# Substitutions in a nanobody against bacterial glutaredoxin

Target, a bacterial glutaredoxin: MQVLSYGTSWCAQTQLLRRLLDRLGVPYRYVDLETHPEVHPTLRFLTGGRLSHPVVYVGGEVLVEPTPAELERALWRRGYLWW

Starting nanobody, numbered sequentially along the chain: QVQLQESGGGLVMTGGSLRLSCAVSGRTDSIISMAWFRQAPGKEREFVSGMFWSTGKTYSADSVKDRFTISRDKTKNTVYLQMNSLKPEDTAVYYCAALVPADDVTPKYDGFIIYWGQGTQVTVSS

All structures and binding outcomes here are computed predictions, and none has been measured.

## Step 1: F52→M + Y59→S + L99→M

With these substitutions in place, the binder is predicted to bind far worse than the start. Originally, CDR2's F52 meets target V62, Y59 hydrogen-bonds to the target's F45 backbone, and CDR3's L99 rests against target T42, F45 and L46. The variant has no reliable pose, so the damage cannot be localized.

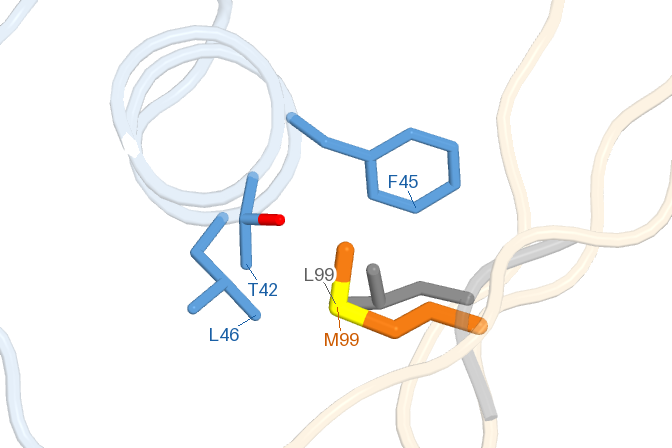
L99→M beside target T42, F45 and L46, with the old side chain gray, the new one orange and target residues blue. In every panel, a dashed line is a polar contact in that particular model; the text goes by what most predictions agree on, which may be fewer bonds.

## Step 2: F52→M + Y59→N

Introducing this pair lowers predicted affinity. M52 only grazes target V62. N59 keeps contact with target G48 but loses L46 and the hydrogen bond to F45, probably because asparagine lacks tyrosine's reach and broad ring. The start remains the running best.

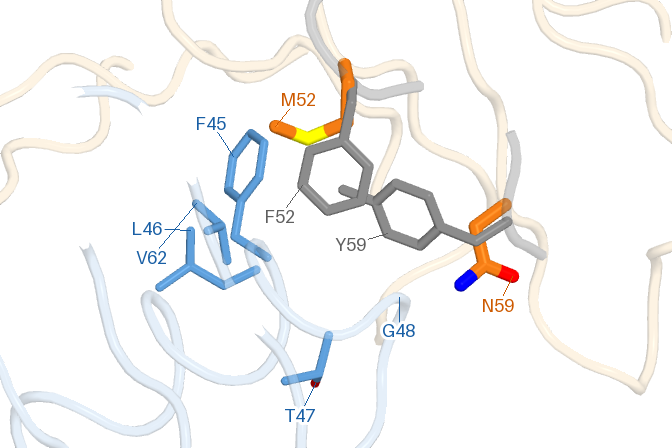
Y59→N and F52→M with target F45, L46, G48 and V62.

## Step 3: S33→L + L99→Y + P107→E

From what the model says, this trio likely weakens binding greatly. CDR1's S33 and CDR3's L99 both adjoin target F45, while P107 brushes target R29. Larger side chains could crowd F45, but without a trustworthy pose this is only a guess.

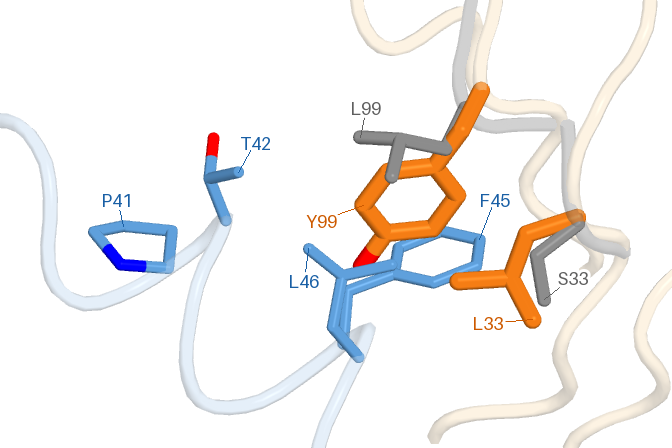
L99→Y and S33→L, laid onto the earlier pose, near target T42, F45 and L46.

## Step 4: I32→R + F52→Y

With this pair in place, modelled binding is far worse. In CDR1, I32 lies against target Y57 and G60, whereas R32 hydrogen-bonds to the G60 backbone. Y52 exchanges contact with target V62 for a bond to the L46 backbone. The new bonds may not repay the lost nonpolar contact, though neither substitution is tested alone.

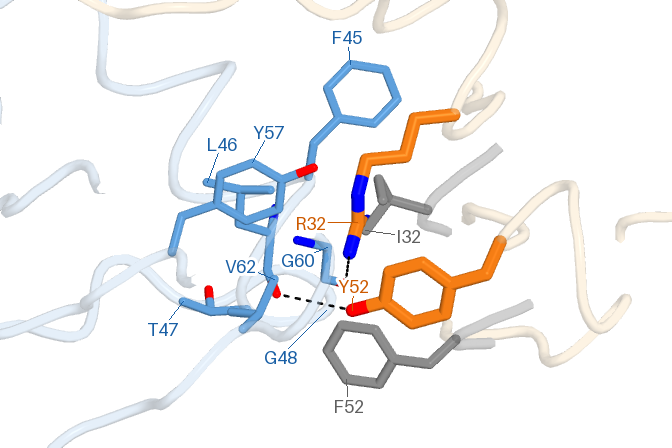
I32→R and F52→Y with target L46, Y57, G60 and V62.

## Step 5: Y59→M + A98→Y

Introducing these substitutions reduces computed affinity. M59 covers target L46, T47 and G48 but has no hydroxyl to bond with the F45 backbone, a plausible cost. In CDR3, Y98 skims target F45 just as alanine does, and neighboring L99 loses target T42.

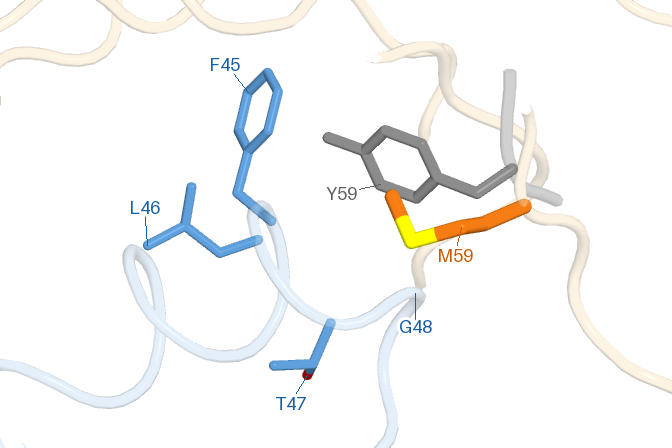
Y59→M beside target F45, L46, T47 and G48.

## Step 6: S33→T + Y109→N

The model suggests that this pair diminishes binding. T33 preserves the contact with target F45. CDR3's Y109 leans on target V31 and H36, but the shorter N109 finds no lasting partner. Binder D110 picks up target V39 and T42, apparently without compensating.

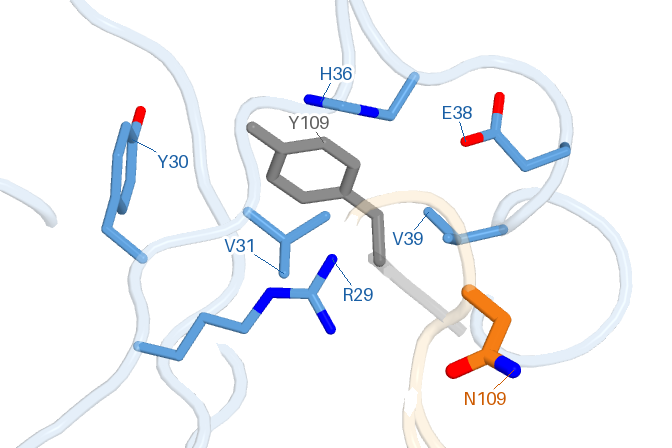
Y109→N near target V31, H36 and V39.

## Step 7: A35→F + F112→T

With these two in place, the binder is expected to bind worse. CDR1's small A35 sits against target F45, and CDR3's F112 spans target L4, Y6, T42 and Y57. The variant docks differently, with F35 grazing target V39 and T42, and T112 hydrogen-bonding to target H36. Either crowding at 35 or loss of the ring at 112 could explain the shift.

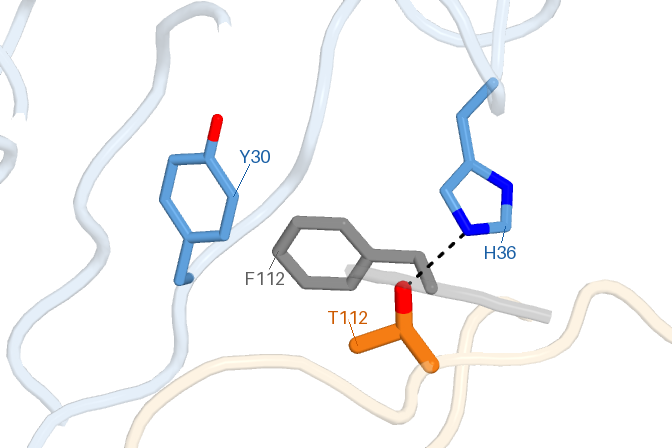
F112→T near target Y30 and H36, with the old binder laid onto the new pose.

## Step 8: I32→N + L99→N

Introducing both asparagines sharply lowers predicted affinity, and no dependable pose emerges. The original side chains cover target Y57 and G60 (from 32) and T42, F45 and L46 (from 99). Amides probably suit these largely nonpolar surfaces poorly, since burying them costs hydrogen bonds to water.

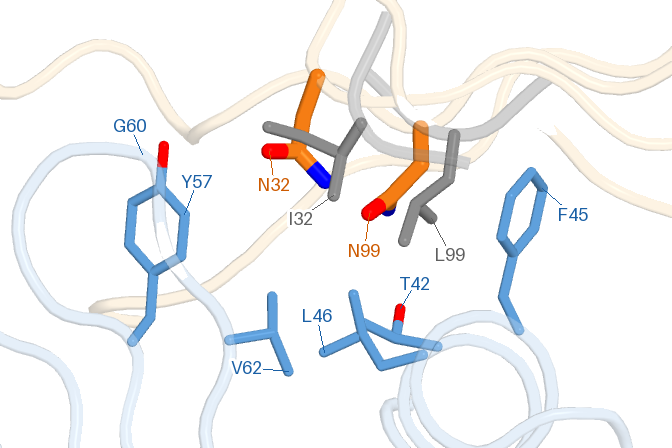
L99→N and I32→N with target T42, F45, L46, Y57 and G60.

## Step 9: S33→T + F52→D

According to the model, this pair likely weakens binding. T33 still meets target F45, but D52 loses target V62, a poor partner for a carboxylate. Binder Y59 and L99 also lose target L46 and T42, respectively. A new bond from Y109 to the target's D32 backbone does not rescue the design.

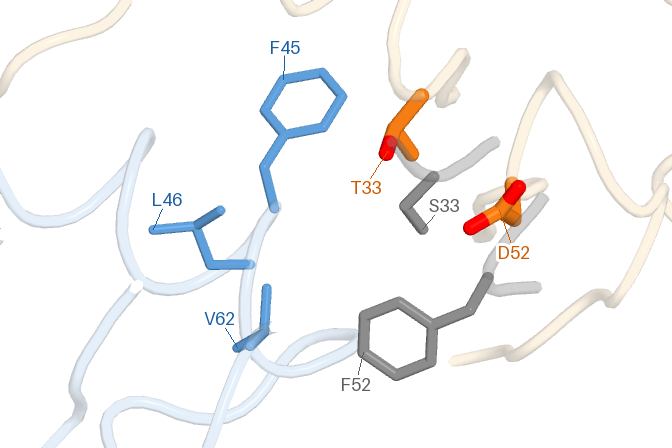
S33→T and F52→D beside target F45, L46 and V62.

## Step 10: L99→T + I114→W

With this pair in place, predicted binding is far worse and the pose is uncertain. CDR3's I114 normally touches target P41 and F45. Tryptophan may be too bulky there, or threonine too short to replace L99. Every variant so far that replaces L99 lacks a reliable pose, although each carries other changes.

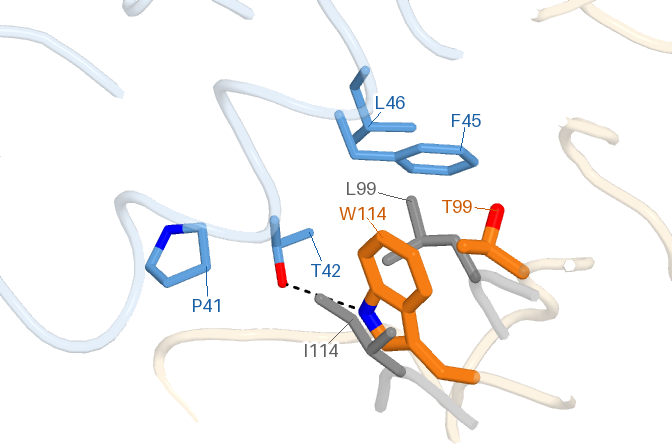
I114→W and L99→T around target P41, T42, F45 and L46.

## Step 11: Y109→I + D110→Y

Introducing these CDR3 substitutions leaves predicted affinity about unchanged. I109 only brushes target V31 and H36, where tyrosine makes firmer contact. Y110, replacing a loosely engaged aspartate, lies against target E38 and V39 and forms a backbone hydrogen bond to target Y6. Gain and loss may cancel, and the start remains the running best.

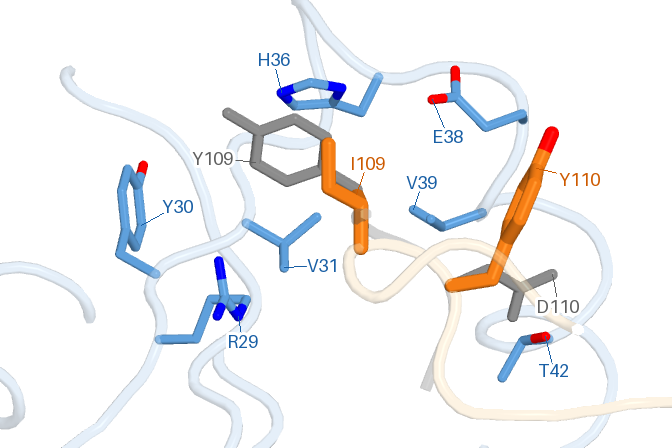
Y109→I and D110→Y with target V31, H36, E38 and V39.

## Step 12: A102→P + T106→P

From what the model says, these CDR3 prolines likely enhance binding. Neither original residue holds the target, and afterwards only P102 grazes target M1. Nearby, binder D110 gains a salt bridge to target R29, while Y109 loses target V31 and H36, and F112 loses Y6. Proline restricts the backbone, so the benefit may come from loop shape. This becomes the running best.

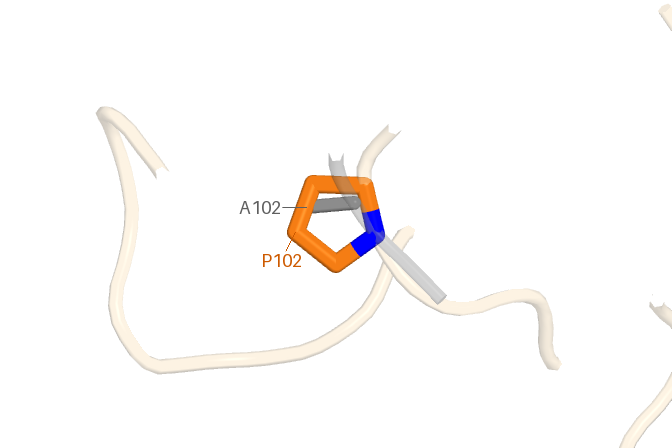
A102→P, with no target residue close enough to draw.

## Step 13: M34→V + P101→L

With this pair added, the binder is predicted to bind better. CDR1's position 34 remains at the fringe of target F45. In CDR3, L101 settles against target Y57, which proline only brushes, and P107 joins it there. The backbone bond to target Y6 passes from binder D110 to Y109. Fuller nonpolar cover of Y57 is a plausible explanation, and both substitutions are carried forward.

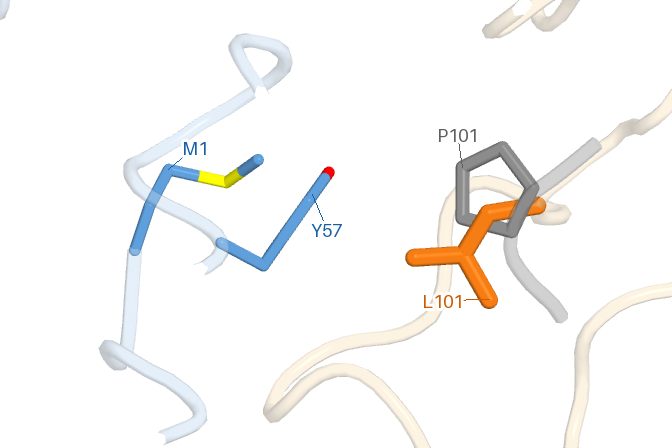
P101→L beside target M1 and Y57.

## Step 14: S33→P + Y109→K

Introducing this pair decreases computed affinity relative to the running best. P33 touches target L46 as well as F45. Y109 by now lies along target R29, V31, H36 and V39, and hydrogen-bonds to Y6, H36 and E38. K109 replaces all this with a backbone bond to R29, suggesting that a flexible, charged chain cannot stand in for the ring.

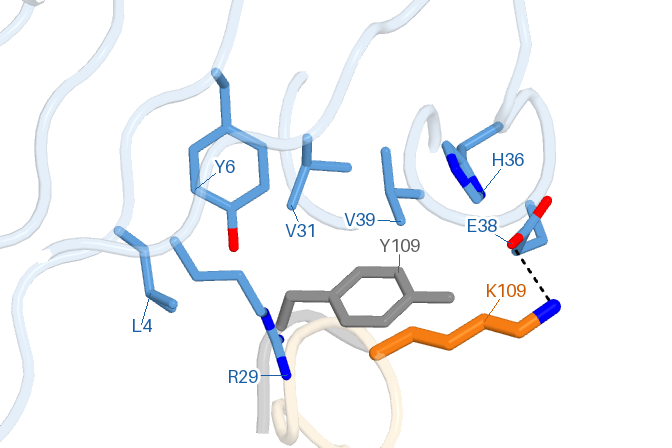
Y109→K among target Y6, R29, V31, H36, E38 and V39.

## Step 15: S33→A + F52→Y + P106→L

The model indicates that this trio likely strengthens binding, making it the running best. A33 stays against target F45 without a hydroxyl to bury. Y52 gives up target V62 but keeps L46 and hydrogen-bonds to its backbone. L106 makes no persistent contact, and binder framework D62 gains a salt bridge to target R50. F52→Y also appears in step 4, so its value may depend on its companions or the surrounding loops.

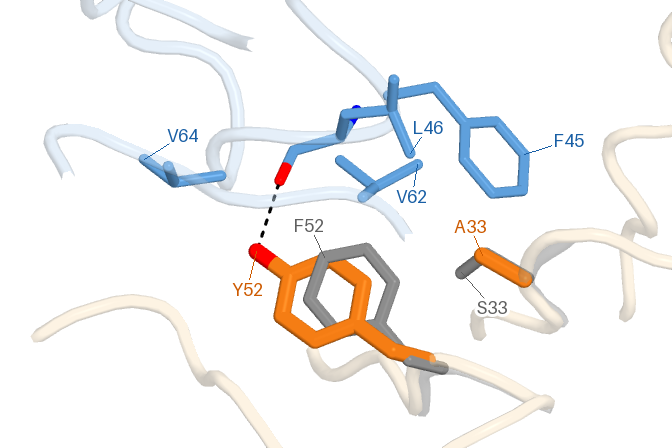
F52→Y and S33→A with target F45, L46 and V62.

## Step 16: P107→F + F112→K

With these two in place, modelled binding is far worse than for the running best. P107 nestles against target Q2, L4 and Y57, but F107 stays clear of the target. K112 keeps target T42 and bonds to Y6, yet loses Y57. The salt bridge to target R50 also disappears. Uncovering Y57 from both positions may be costly.

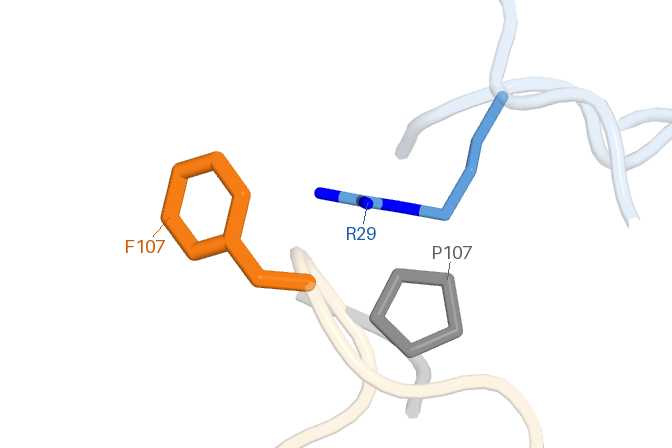
P107→F near target R29, with the old binder laid onto the new pose.

## Step 17: A33→N + P107→N

Introducing these asparagines greatly reduces predicted affinity. N33 still meets target F45, now with a polar group. N107 abandons target Q2, L4 and Y57 for a hydrogen bond to R29. As in step 16, the R50 salt bridge and binder Y109's bond to target Y6 vanish, hinting that proline helps position the loop.

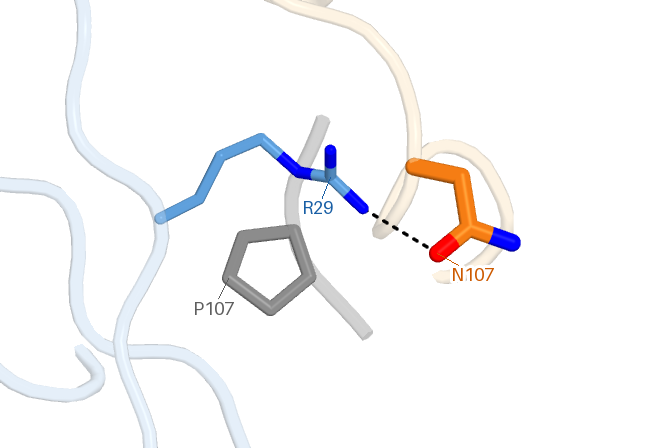
P107→N near target R29, with the old binder laid onto the new pose.

## Step 18: I32→L + Y52→D + Y59→M

From what the model says, this trio likely weakens binding severely, leaving no credible pose. It removes both tyrosines that bond to the target backbone at F45 and L46, and reshapes the side chain touching target Y57. Losing those rings and hydroxyls is a reasonable suspect, though the contributions cannot be separated.

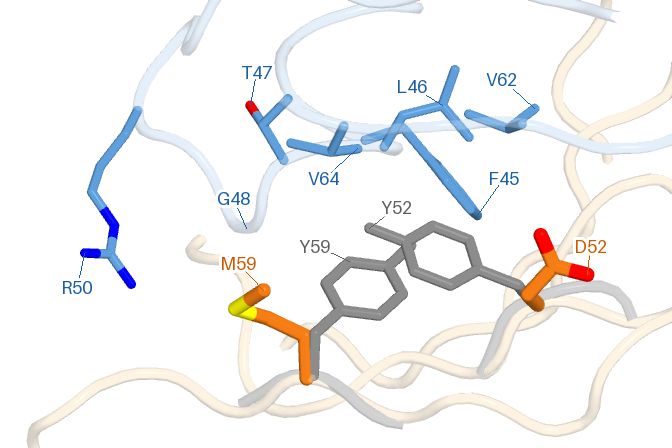
Y59→M and Y52→D, laid onto the earlier pose, near target F45, L46, T47 and G48.

## Step 19: V34→Y + F112→L

With this pair in place, the binder is expected to bind far worse. Y34, like valine, only skims target F45. L112 retains target T42 but not Y57, and binder P107 loses target L4 and Y57. Nonpolar character alone may be insufficient at 112, although the added bulk at 34 could also disturb the loops.

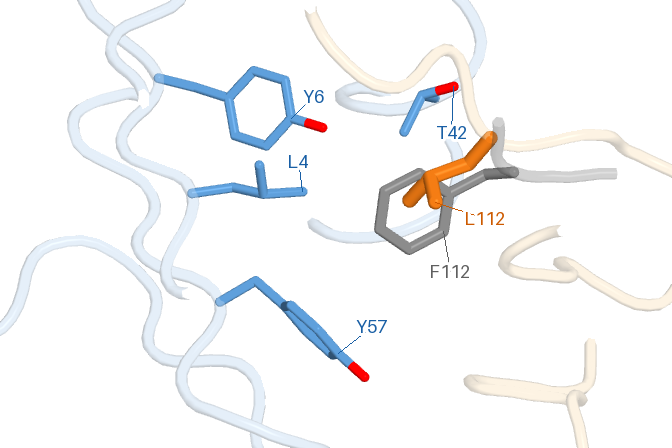
F112→L among target L4, Y6, T42 and Y57.

## The resulting design

The overall best comes from step 15 and carries S33→A + M34→V + F52→Y + P101→L + A102→P + T106→L. It is predicted to bind far better than the start, with a confidently modelled interface.

Final sequence: QVQLQESGGGLVMTGGSLRLSCAVSGRTDSIIAVAWFRQAPGKEREFVSGMYWSTGKTYSADSVKDRFTISRDKTKNTVYLQMNSLKPEDTAVYYCAALVLPDDVLPKYDGFIIYWGQGTQVTVSS

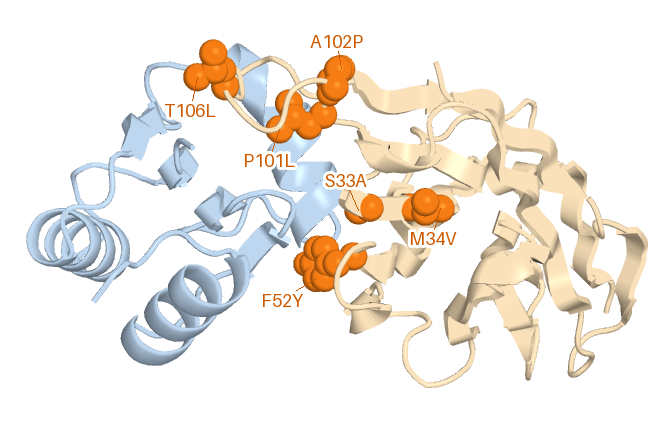
The final complex, with the target pale blue, the binder pale orange and side chains that differ from the start as orange spheres.

## What this target wants from a binder

The predictions favor a close, mostly nonpolar enclosure of target F45, formed by small binder residues at 33, 35 and 97 together with F37, L99 and I114. Beside it, they favor tyrosines at 52 and 59, whose rings cover target L46 while their hydroxyls can reach exposed backbone. Binder D62 adds a salt bridge to target R50.

Around target Y57, the favored side chains are aliphatic at binder 32 and 101, proline at 107 and phenylalanine at 112. Binder Y109 covers the patch around target V31, H36 and V39, and its replacement breaks even only alongside a tyrosine at 110. Proline at 102 may help through loop shape.

The predictions argue against replacing L99, P107 or F112, adding bulk around target F45, or trading nonpolar cover for charged or amide side chains, even when a new hydrogen bond results. Because every step combines substitutions, these preferences for individual positions remain inferences.